# Tuning a minibinder against a Nocardioides SRPBCC protein

The target is an SRPBCC family protein from Nocardioides, or possibly one domain of it.

Target sequence: MRYAQTATTSAPVQRLWAAVIDVERWPEWMETYESVRRNQPGPLRPGHTAHVKQKGLAGGDWTVTEFDEGSVFSWENVKPGVRFVGRHAVAAEPSGGSRVMLSFEASGPLSGLVRLFYGRKVRAYLDIEAARLAAAAVKVA

The site is largely hydrophobic. Its helical part comprises L110, L113, V114, L116, F117, Y118 and R120. Strands supply K79, V82 and F84, and loops add G56, L57, A58, P80, G81 and P109.

The starting minibinder has 91 residues: SGRLVAMLYAIAFFFSMFDLSRRLKRRLREVIDRFEREHGIDPEDEEARELLAEIYRRLRGDREYDEYDEYDEDDDARVAAVEALLEAAVA

This is the structural model for those sequences.
Amino acid sequence: MRYAQTATTSAPVQRLWAAVIDVERWPEWMETYESVRRNQPGPLRPGHTAHVKQKGLAGGDWTVTEFDEGSVFSWENVKPGVRFVGRHAVAAEPSGGSRVMLSFEASGPLSGLVRLFYGRKVRAYLDIEAARLAAAAVKVA
Amino acid sequence: SGRLVAMLYAIAFFFSMFDLSRRLKRRLREVIDRFEREHGIDPEDEEARELLAEIYRRLRGDREYDEYDEYDEDDDARVAAVEALLEAAVA
């Protein structure tokens, strides 16, 4: 299962990126999150973890697997029979401003169950989260 | 069998990851009940029995009335997919 969504903002890409990587503040901007608590100090990097709780979903630990400063970060949550990947990317727009590109992937023997049980919720959440990150980039100092 | 235990483990964990509606939990319990009646569990297979107990715990309904627990047209496919996974594990 895979779903992706984008949103644009008038904010420069650096401000959008700052909102994207400020993961512990996501619940302030995105109503789909209840909490995000990082487990290690300092800037995000591969191997860092965070406990993430979203509405209607069980909480769990996500591990940063990809971090390219100013461009993309990804994290994963690996469970029996299924692997979840969240990818967060930003880019400058040719006309000015920037865009955020979010994707979610579920893979493994149970990924079909994830699609059937939660596919609509995942799509709705990514739509909301892209819009909220784009809006936060305008307001975040 | 090893296949059944692996599948029960994955299903038990799957149900721990997501909030399920009361109506869907009831239907899934019925699937598990039917599976047990039709195939049985080796009484000597302690691991399979423990995993089934865990699945039932995850699917146990709340006592509270939930008038917002509406019919979801995808529930038929969800129930069928869980049943198919169980059947494949004992085939």

Every structure and binding outcome here is computed, and none comes from an experiment. Each round makes substitutions in the reference, the best design so far, and is compared with it.

## Round 1: Y9L

Y9, in the binder's first helix, rests against target P80. Computationally, the binder carrying Y9L binds about as well as the reference, which stays unchanged. Leucine also reaches P80, so the aromatic ring seems dispensable.

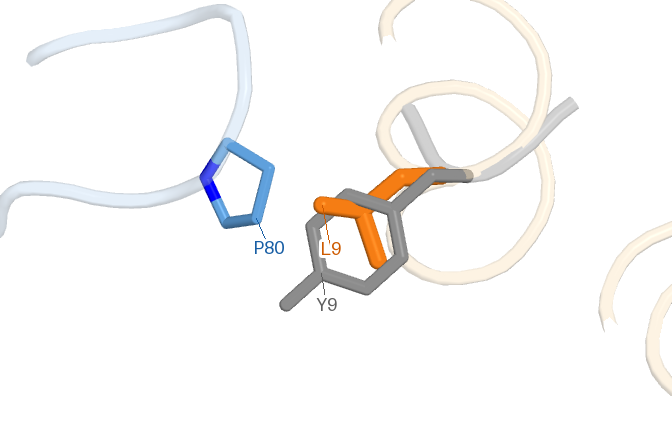
Y9L beside target P80, with the old side chain gray, the new one orange and target residues blue. Throughout, dashed lines are the polar contacts of just the one model drawn; only those that persist from model to model count as bonds in the text.

## Round 2: A77F

A77, in the binder's fourth helix, only grazes target L116. Swapping in phenylalanine is predicted to weaken binding, and it is dropped. The ring packs against L116, but the pose shifts, and binder Y9, A10 and F13 lose contacts with target P80 or L110. New contacts elsewhere apparently fail to compensate.

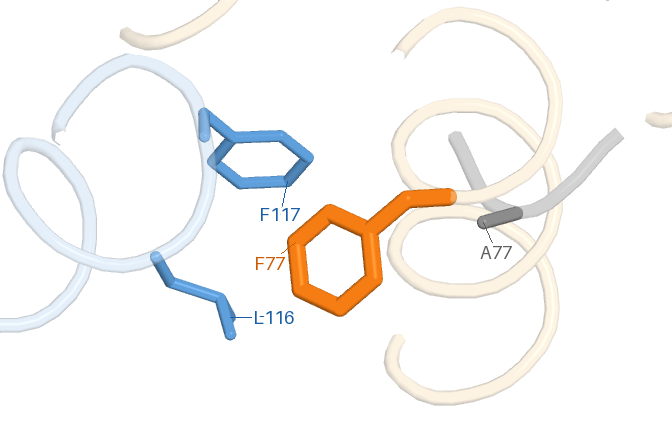
A77F near target L116 and F117, with the old binder laid onto the new pose.

## Round 3: Y9A and F14L

Binder Y9 touches target P80, while F14, also in helix 1, lies against target L110, L113, V114 and F117. As a result of the pair, predicted affinity increases, and both substitutions enter the reference.

A9 has no steady contact, and L14 keeps L113 and F117. Binder F13 trades target P80 for V82 and L110. Smaller side chains may let the helix settle better, though this round cannot divide the credit.

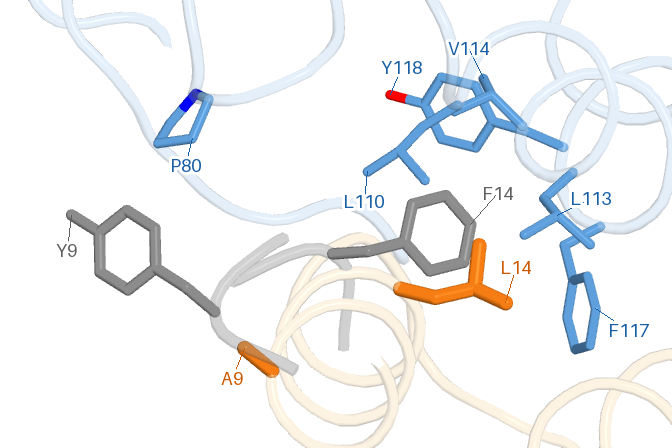
Y9A and F14L with target P80, L110, L113, V114, F117 and Y118.

## Round 4: F18M and L20Y

In the loop after helix 1, binder F18 contacts target F117 and Y118, and L20 contacts F117. In the models, this pair appears to compromise binding severely, so the reference stands. No reliable pose emerges, leaving no contacts to show which change is responsible.

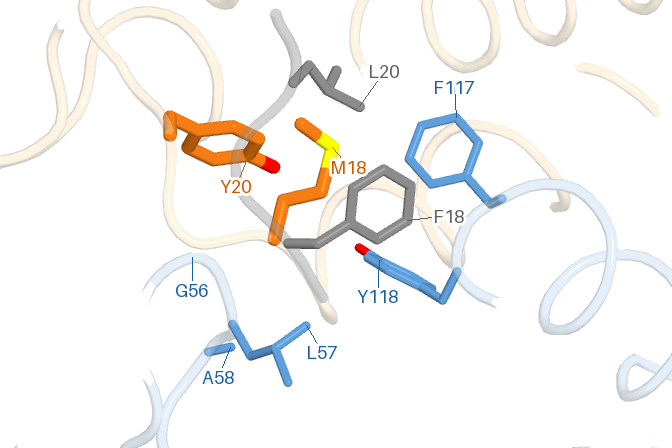
F18M and L20Y with target G56, L57, A58, F117 and Y118.

## Round 5: L85F

Binder L85, in helix 4, just brushes target L113. Following L85F, the target is predicted to be bound better, and the variant becomes the reference.

F85 packs against both L110 and L113, while binder F13 picks up target P80 and F84 and lets go of L110. The larger ring probably covers hydrophobic surface that leucine could hardly reach.

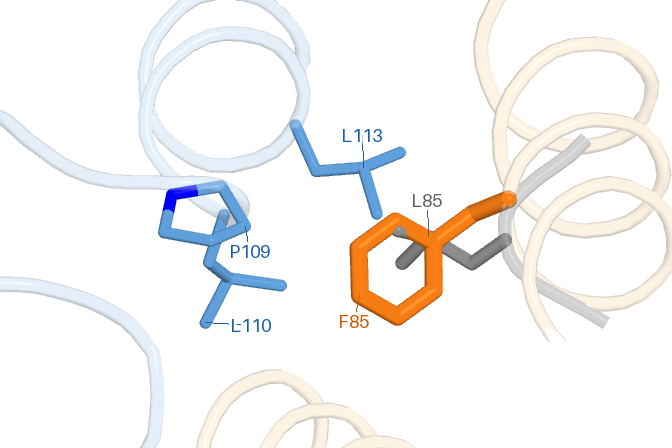
L85F near target P109, L110 and L113, with the old binder laid onto the new pose.

## Round 6: A9Y

In the current reference, binder A9 touches target P80. Computationally, the binder carrying A9Y binds far less well, so alanine stays. Tyrosine still meets P80, but binder L14 loses target L110. The extra bulk may disturb how helix 1 sits.

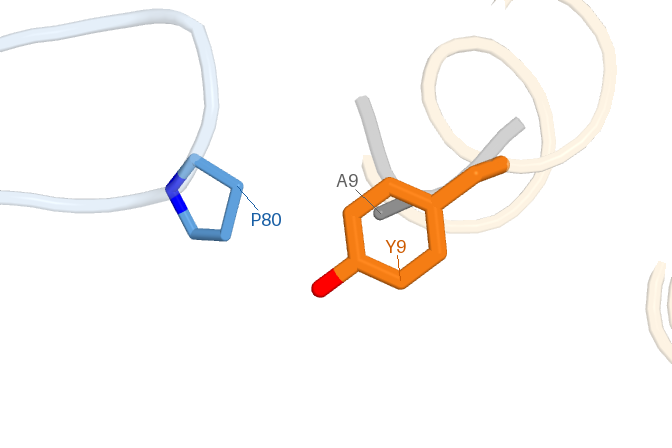
A9Y beside target P80.

## Round 7: L14F

Binder L14 now contacts target L110, L113, V114 and F117. Swapping phenylalanine back in is expected to leave a much weaker binder, and leucine is retained.

The ring touches the same four residues, but binder F13 loses target F84 and binder M17 loses Y118. Leucine's shape seems to let its neighbours pack more fully.

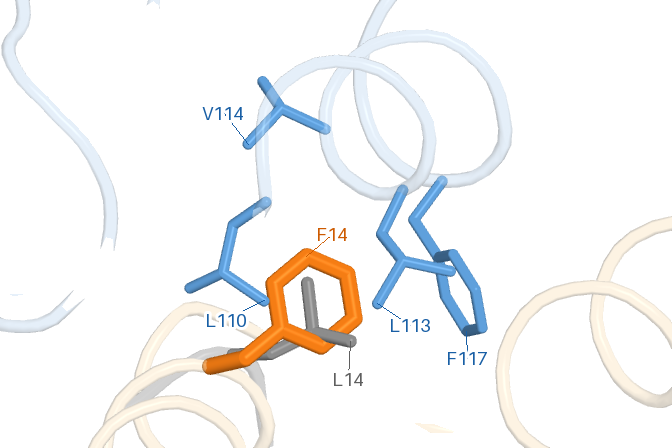
L14F among target L110, L113, V114 and F117.

## Round 8: A81V

Binder A81, in helix 4, makes only glancing contact with target L113 and L116. As a result of A81V, predicted affinity falls sharply, and the substitution is discarded. The variant has no dependable pose. Perhaps branched valine crowds a tight gap or suits the helix poorly.

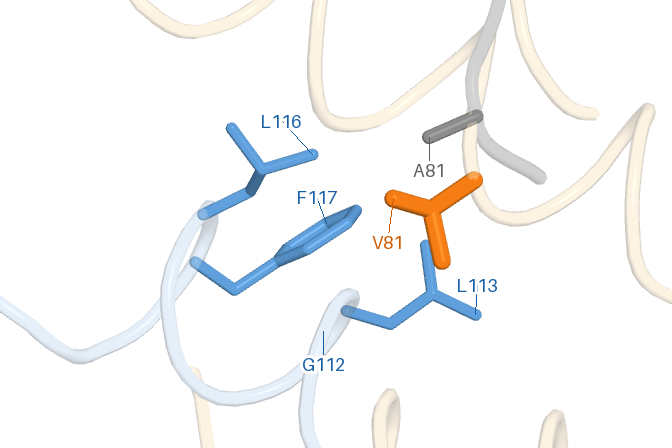
A81V near target G112, L113, L116 and F117, with the variant laid onto the earlier pose.

## Round 9: R78K

Binder R78, in helix 4, packs against target L116 and F117 and hydrogen bonds to the L116 backbone, close to the like-charged R120. In the calculations, R78K appears to compromise binding, so arginine stays.

Lysine keeps the packing but loses the hydrogen bond. Arginine's longer reach and multiple donors probably matter more than positive charge alone.

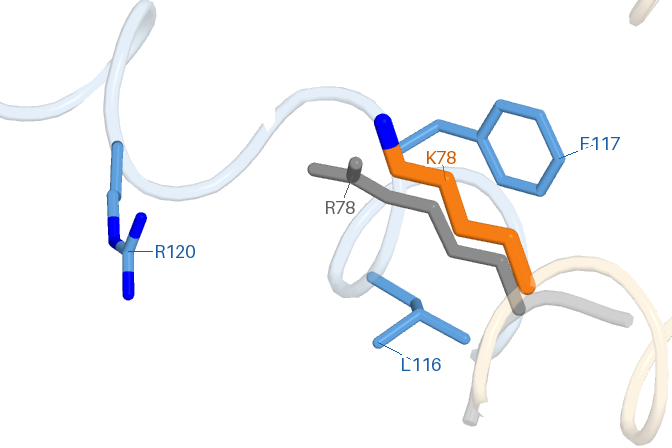
R78K with target L116, F117 and R120.

## Round 10: A77Y and R78K

Binder A77 skims target L116, while R78 holds its backbone and packs on L116 and F117. Following both substitutions, the target is predicted to be bound much worse, and neither is kept.

Y77 finds no stable partner, and K78 retains only F117. The drop exceeds that of R78K alone, suggesting that an aromatic ring at 77 is again costly.

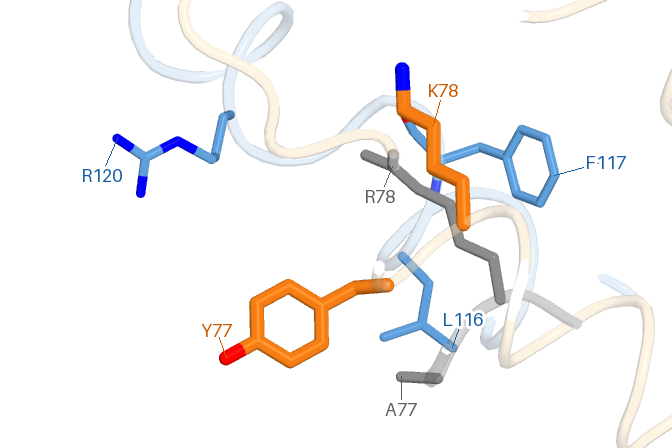
A77Y and R78K with target L116, F117 and R120.

## Round 11: L28Q and F85Y

Binder L28, in helix 2, contacts target F117, and F85 covers L110 and L113. Computationally, the double variant compares very unfavorably with the reference and is set aside.

Q28 hardly reaches F117, and Y85 keeps only L113. Both bring polar groups to a greasy surface, so either could be responsible.

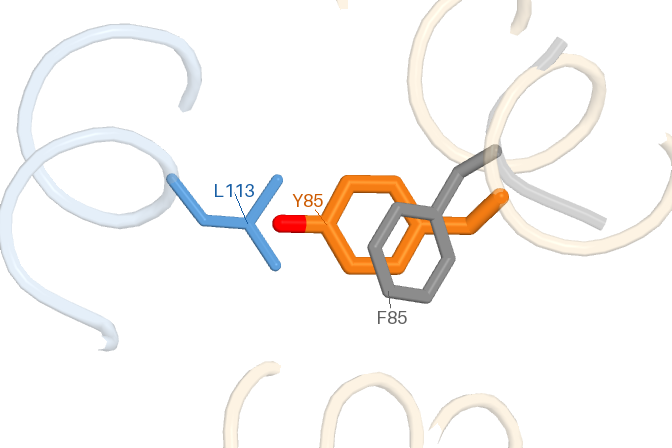
F85Y beside target L113, with the old binder laid onto the new pose.

## Round 12: F13V and L14F

Binder F13, in helix 1, spans target K79, P80, V82 and F84, while L14 meets L110, L113, V114 and F117. Swapping in this pair is predicted to weaken binding greatly, leaving the reference unchanged.

F14 keeps those partners, but V13 no longer reaches V82 or F84. Since L14F alone was already very damaging, valine's share is uncertain.

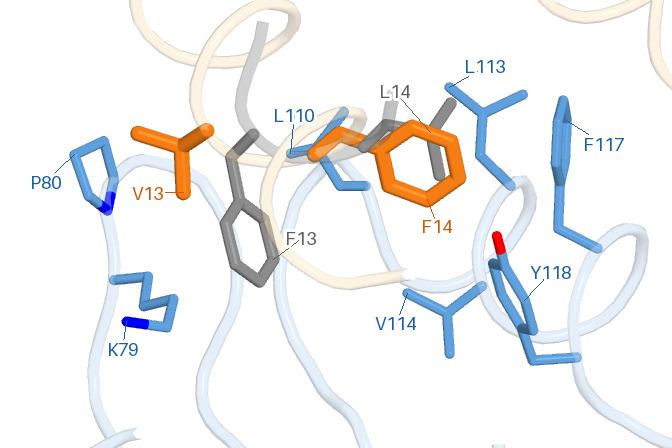
F13V and L14F with target K79, P80, L110, L113, V114, F117 and Y118.

## Round 13: F13L and R78Y

Binder F13 lies across the target's strands and P80, and R78 engages L116 and F117. As a result of these substitutions, computed affinity drops steeply, and both are rejected.

L13 gains target L110 but loses P80 and F84. Y78 forms no backbone hydrogen bond and only grazes F117 and K121, and binder D72 loses its salt bridge to R120. Losses in both areas plausibly contribute.

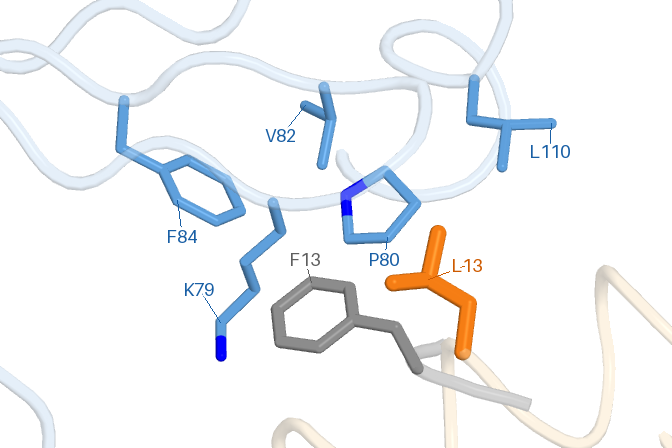
F13L with target K79, P80, V82, F84 and L110.

## Round 14: F18G and D74L

Binder F18 by now only brushes target G56, L57 and F117, while D74, in helix 4, forms a salt bridge with R120. In the models, the pair appears to boost binding, and both join the reference.

The G18 backbone hydrogen bonds to target Y118, and binder L20 gains packing on Y118. L74 gives up the salt bridge and lightly touches L116 and R120. Glycine may let the loop approach more closely, but neither change is tested alone.

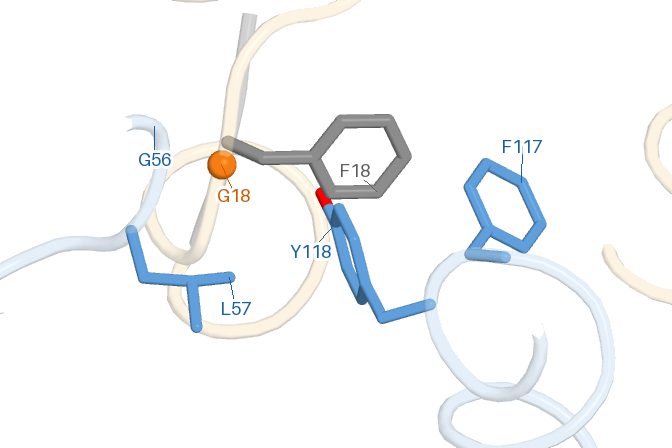
F18G with target G56, L57, F117 and Y118.

## Round 15: L14Y and R78I

Binder L14 now packs on target L110, L113, V114, F117 and Y118, with a backbone hydrogen bond to Y118. R78 bonds to the backbones of L116 and F117. Following these substitutions, the target is expected to be bound far worse, so the reference holds.

No convincing pose results. Tyrosine may be too bulky, and isoleucine's side chain cannot hydrogen bond, but their effects are inseparable here.

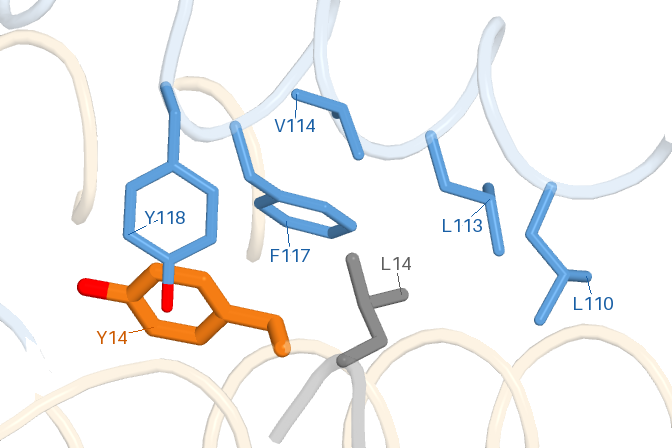
L14Y among target L110, L113, V114, F117 and Y118.

## Round 16: L14Q and D72E

Binder L14 sits in its five-residue hydrophobic patch, and loop residue D72 pairs with target R120. Computationally, this variant binds far more weakly and is not carried forward.

Q14 keeps the backbone bond to Y118 but packs only on L113, and E72 has no lasting contact. A polar amide likely suits the patch poorly, and the lost salt bridge may add to the cost.

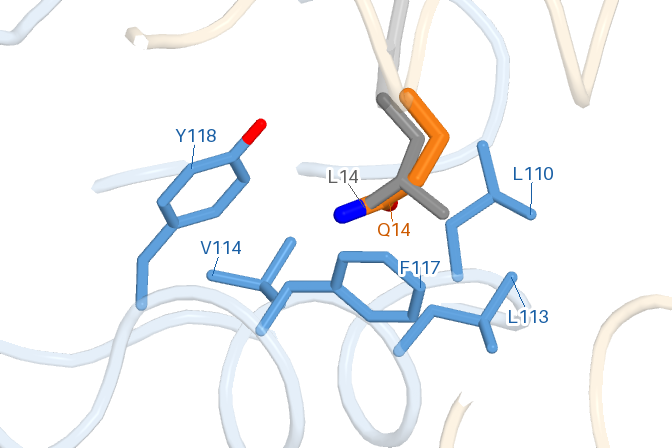
L14Q among target L110, L113, V114, F117 and Y118.

## Round 17: A77I

Binder A77 now packs against target L116. Swapping in isoleucine is predicted to give an about equally good binder, so alanine remains. I77 also contacts L116, suggesting room for moderate bulk but little reward for it.

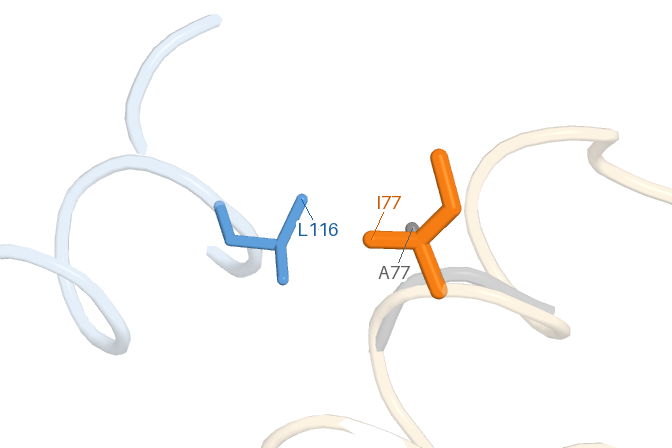
A77I beside target L116.

## Round 18: L14M and S16V

Binder L14 contacts five target side chains, while S16, also in helix 1, skims target A58. As a result of the pair, predicted affinity decreases greatly, and neither is adopted.

M14 keeps the Y118 hydrogen bond but packs only on L110 and F117, and V16 still just grazes A58. Methionine may fill the patch less well, although valine could also strain the helix.

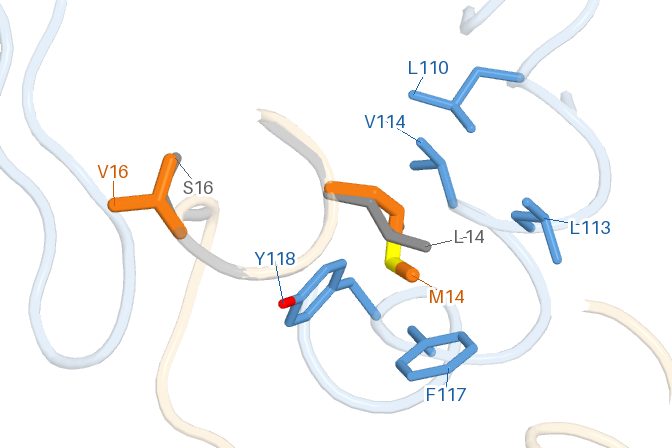
L14M and S16V with target L110, L113, V114, F117 and Y118.

## The final design

The best design is the one from round 14, carrying Y9A, F14L, F18G, D74L and L85F. It is predicted to bind far better than the start, with a confidently modelled interface.

Final sequence: SGRLVAMLAAIAFLFSMGDLSRRLKRRLREVIDRFEREHGIDPEDEEARELLAEIYRRLRGDREYDEYDEYDELDDARVAAVEAFLEAAVA

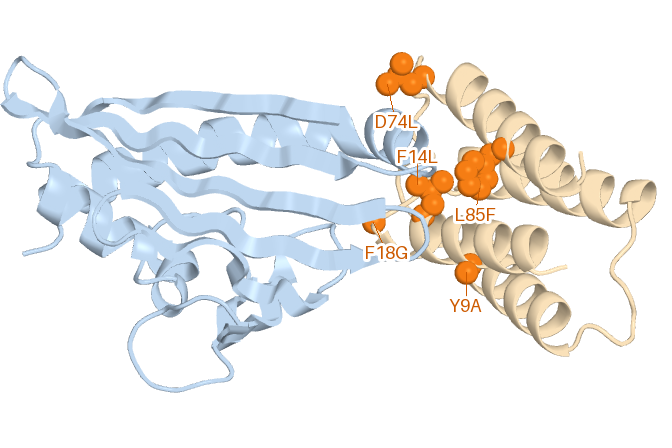
The final complex, with the target pale blue, the binder pale orange and side chains that differ from the start as orange spheres.

## What this target wants

The predictions favor well-fitted hydrophobic side chains around the target's L110 to Y118 stretch. Leucine is preferred at binder position 14, where phenylalanine is much worse and every paired trial with tyrosine, glutamine or methionine also fares badly. Phenylalanine at 85 covers target P109, L110 and L113. Binder F13 and M17 reach the target's strands, and binder F15, L20, L28 and V82 surround target F117, though none of these is tested alone.

Among polar contacts, the models favor arginine at binder position 78, bonding to the backbones of target L116 and F117. Binder M17 and G18 make backbone hydrogen bonds to target A58 and Y118, with glycine's benefit seen only alongside D74L. Binder D72 and E73 pair with target R120, and the salt bridge from position 74 appears expendable.

Finally, the predictions favor alanine at binder positions 9 and 81, and alanine or isoleucine at 77. They argue against aromatic rings at 9, 14 and 77, valine at 81 and, more tentatively, polar groups at 28 and 85.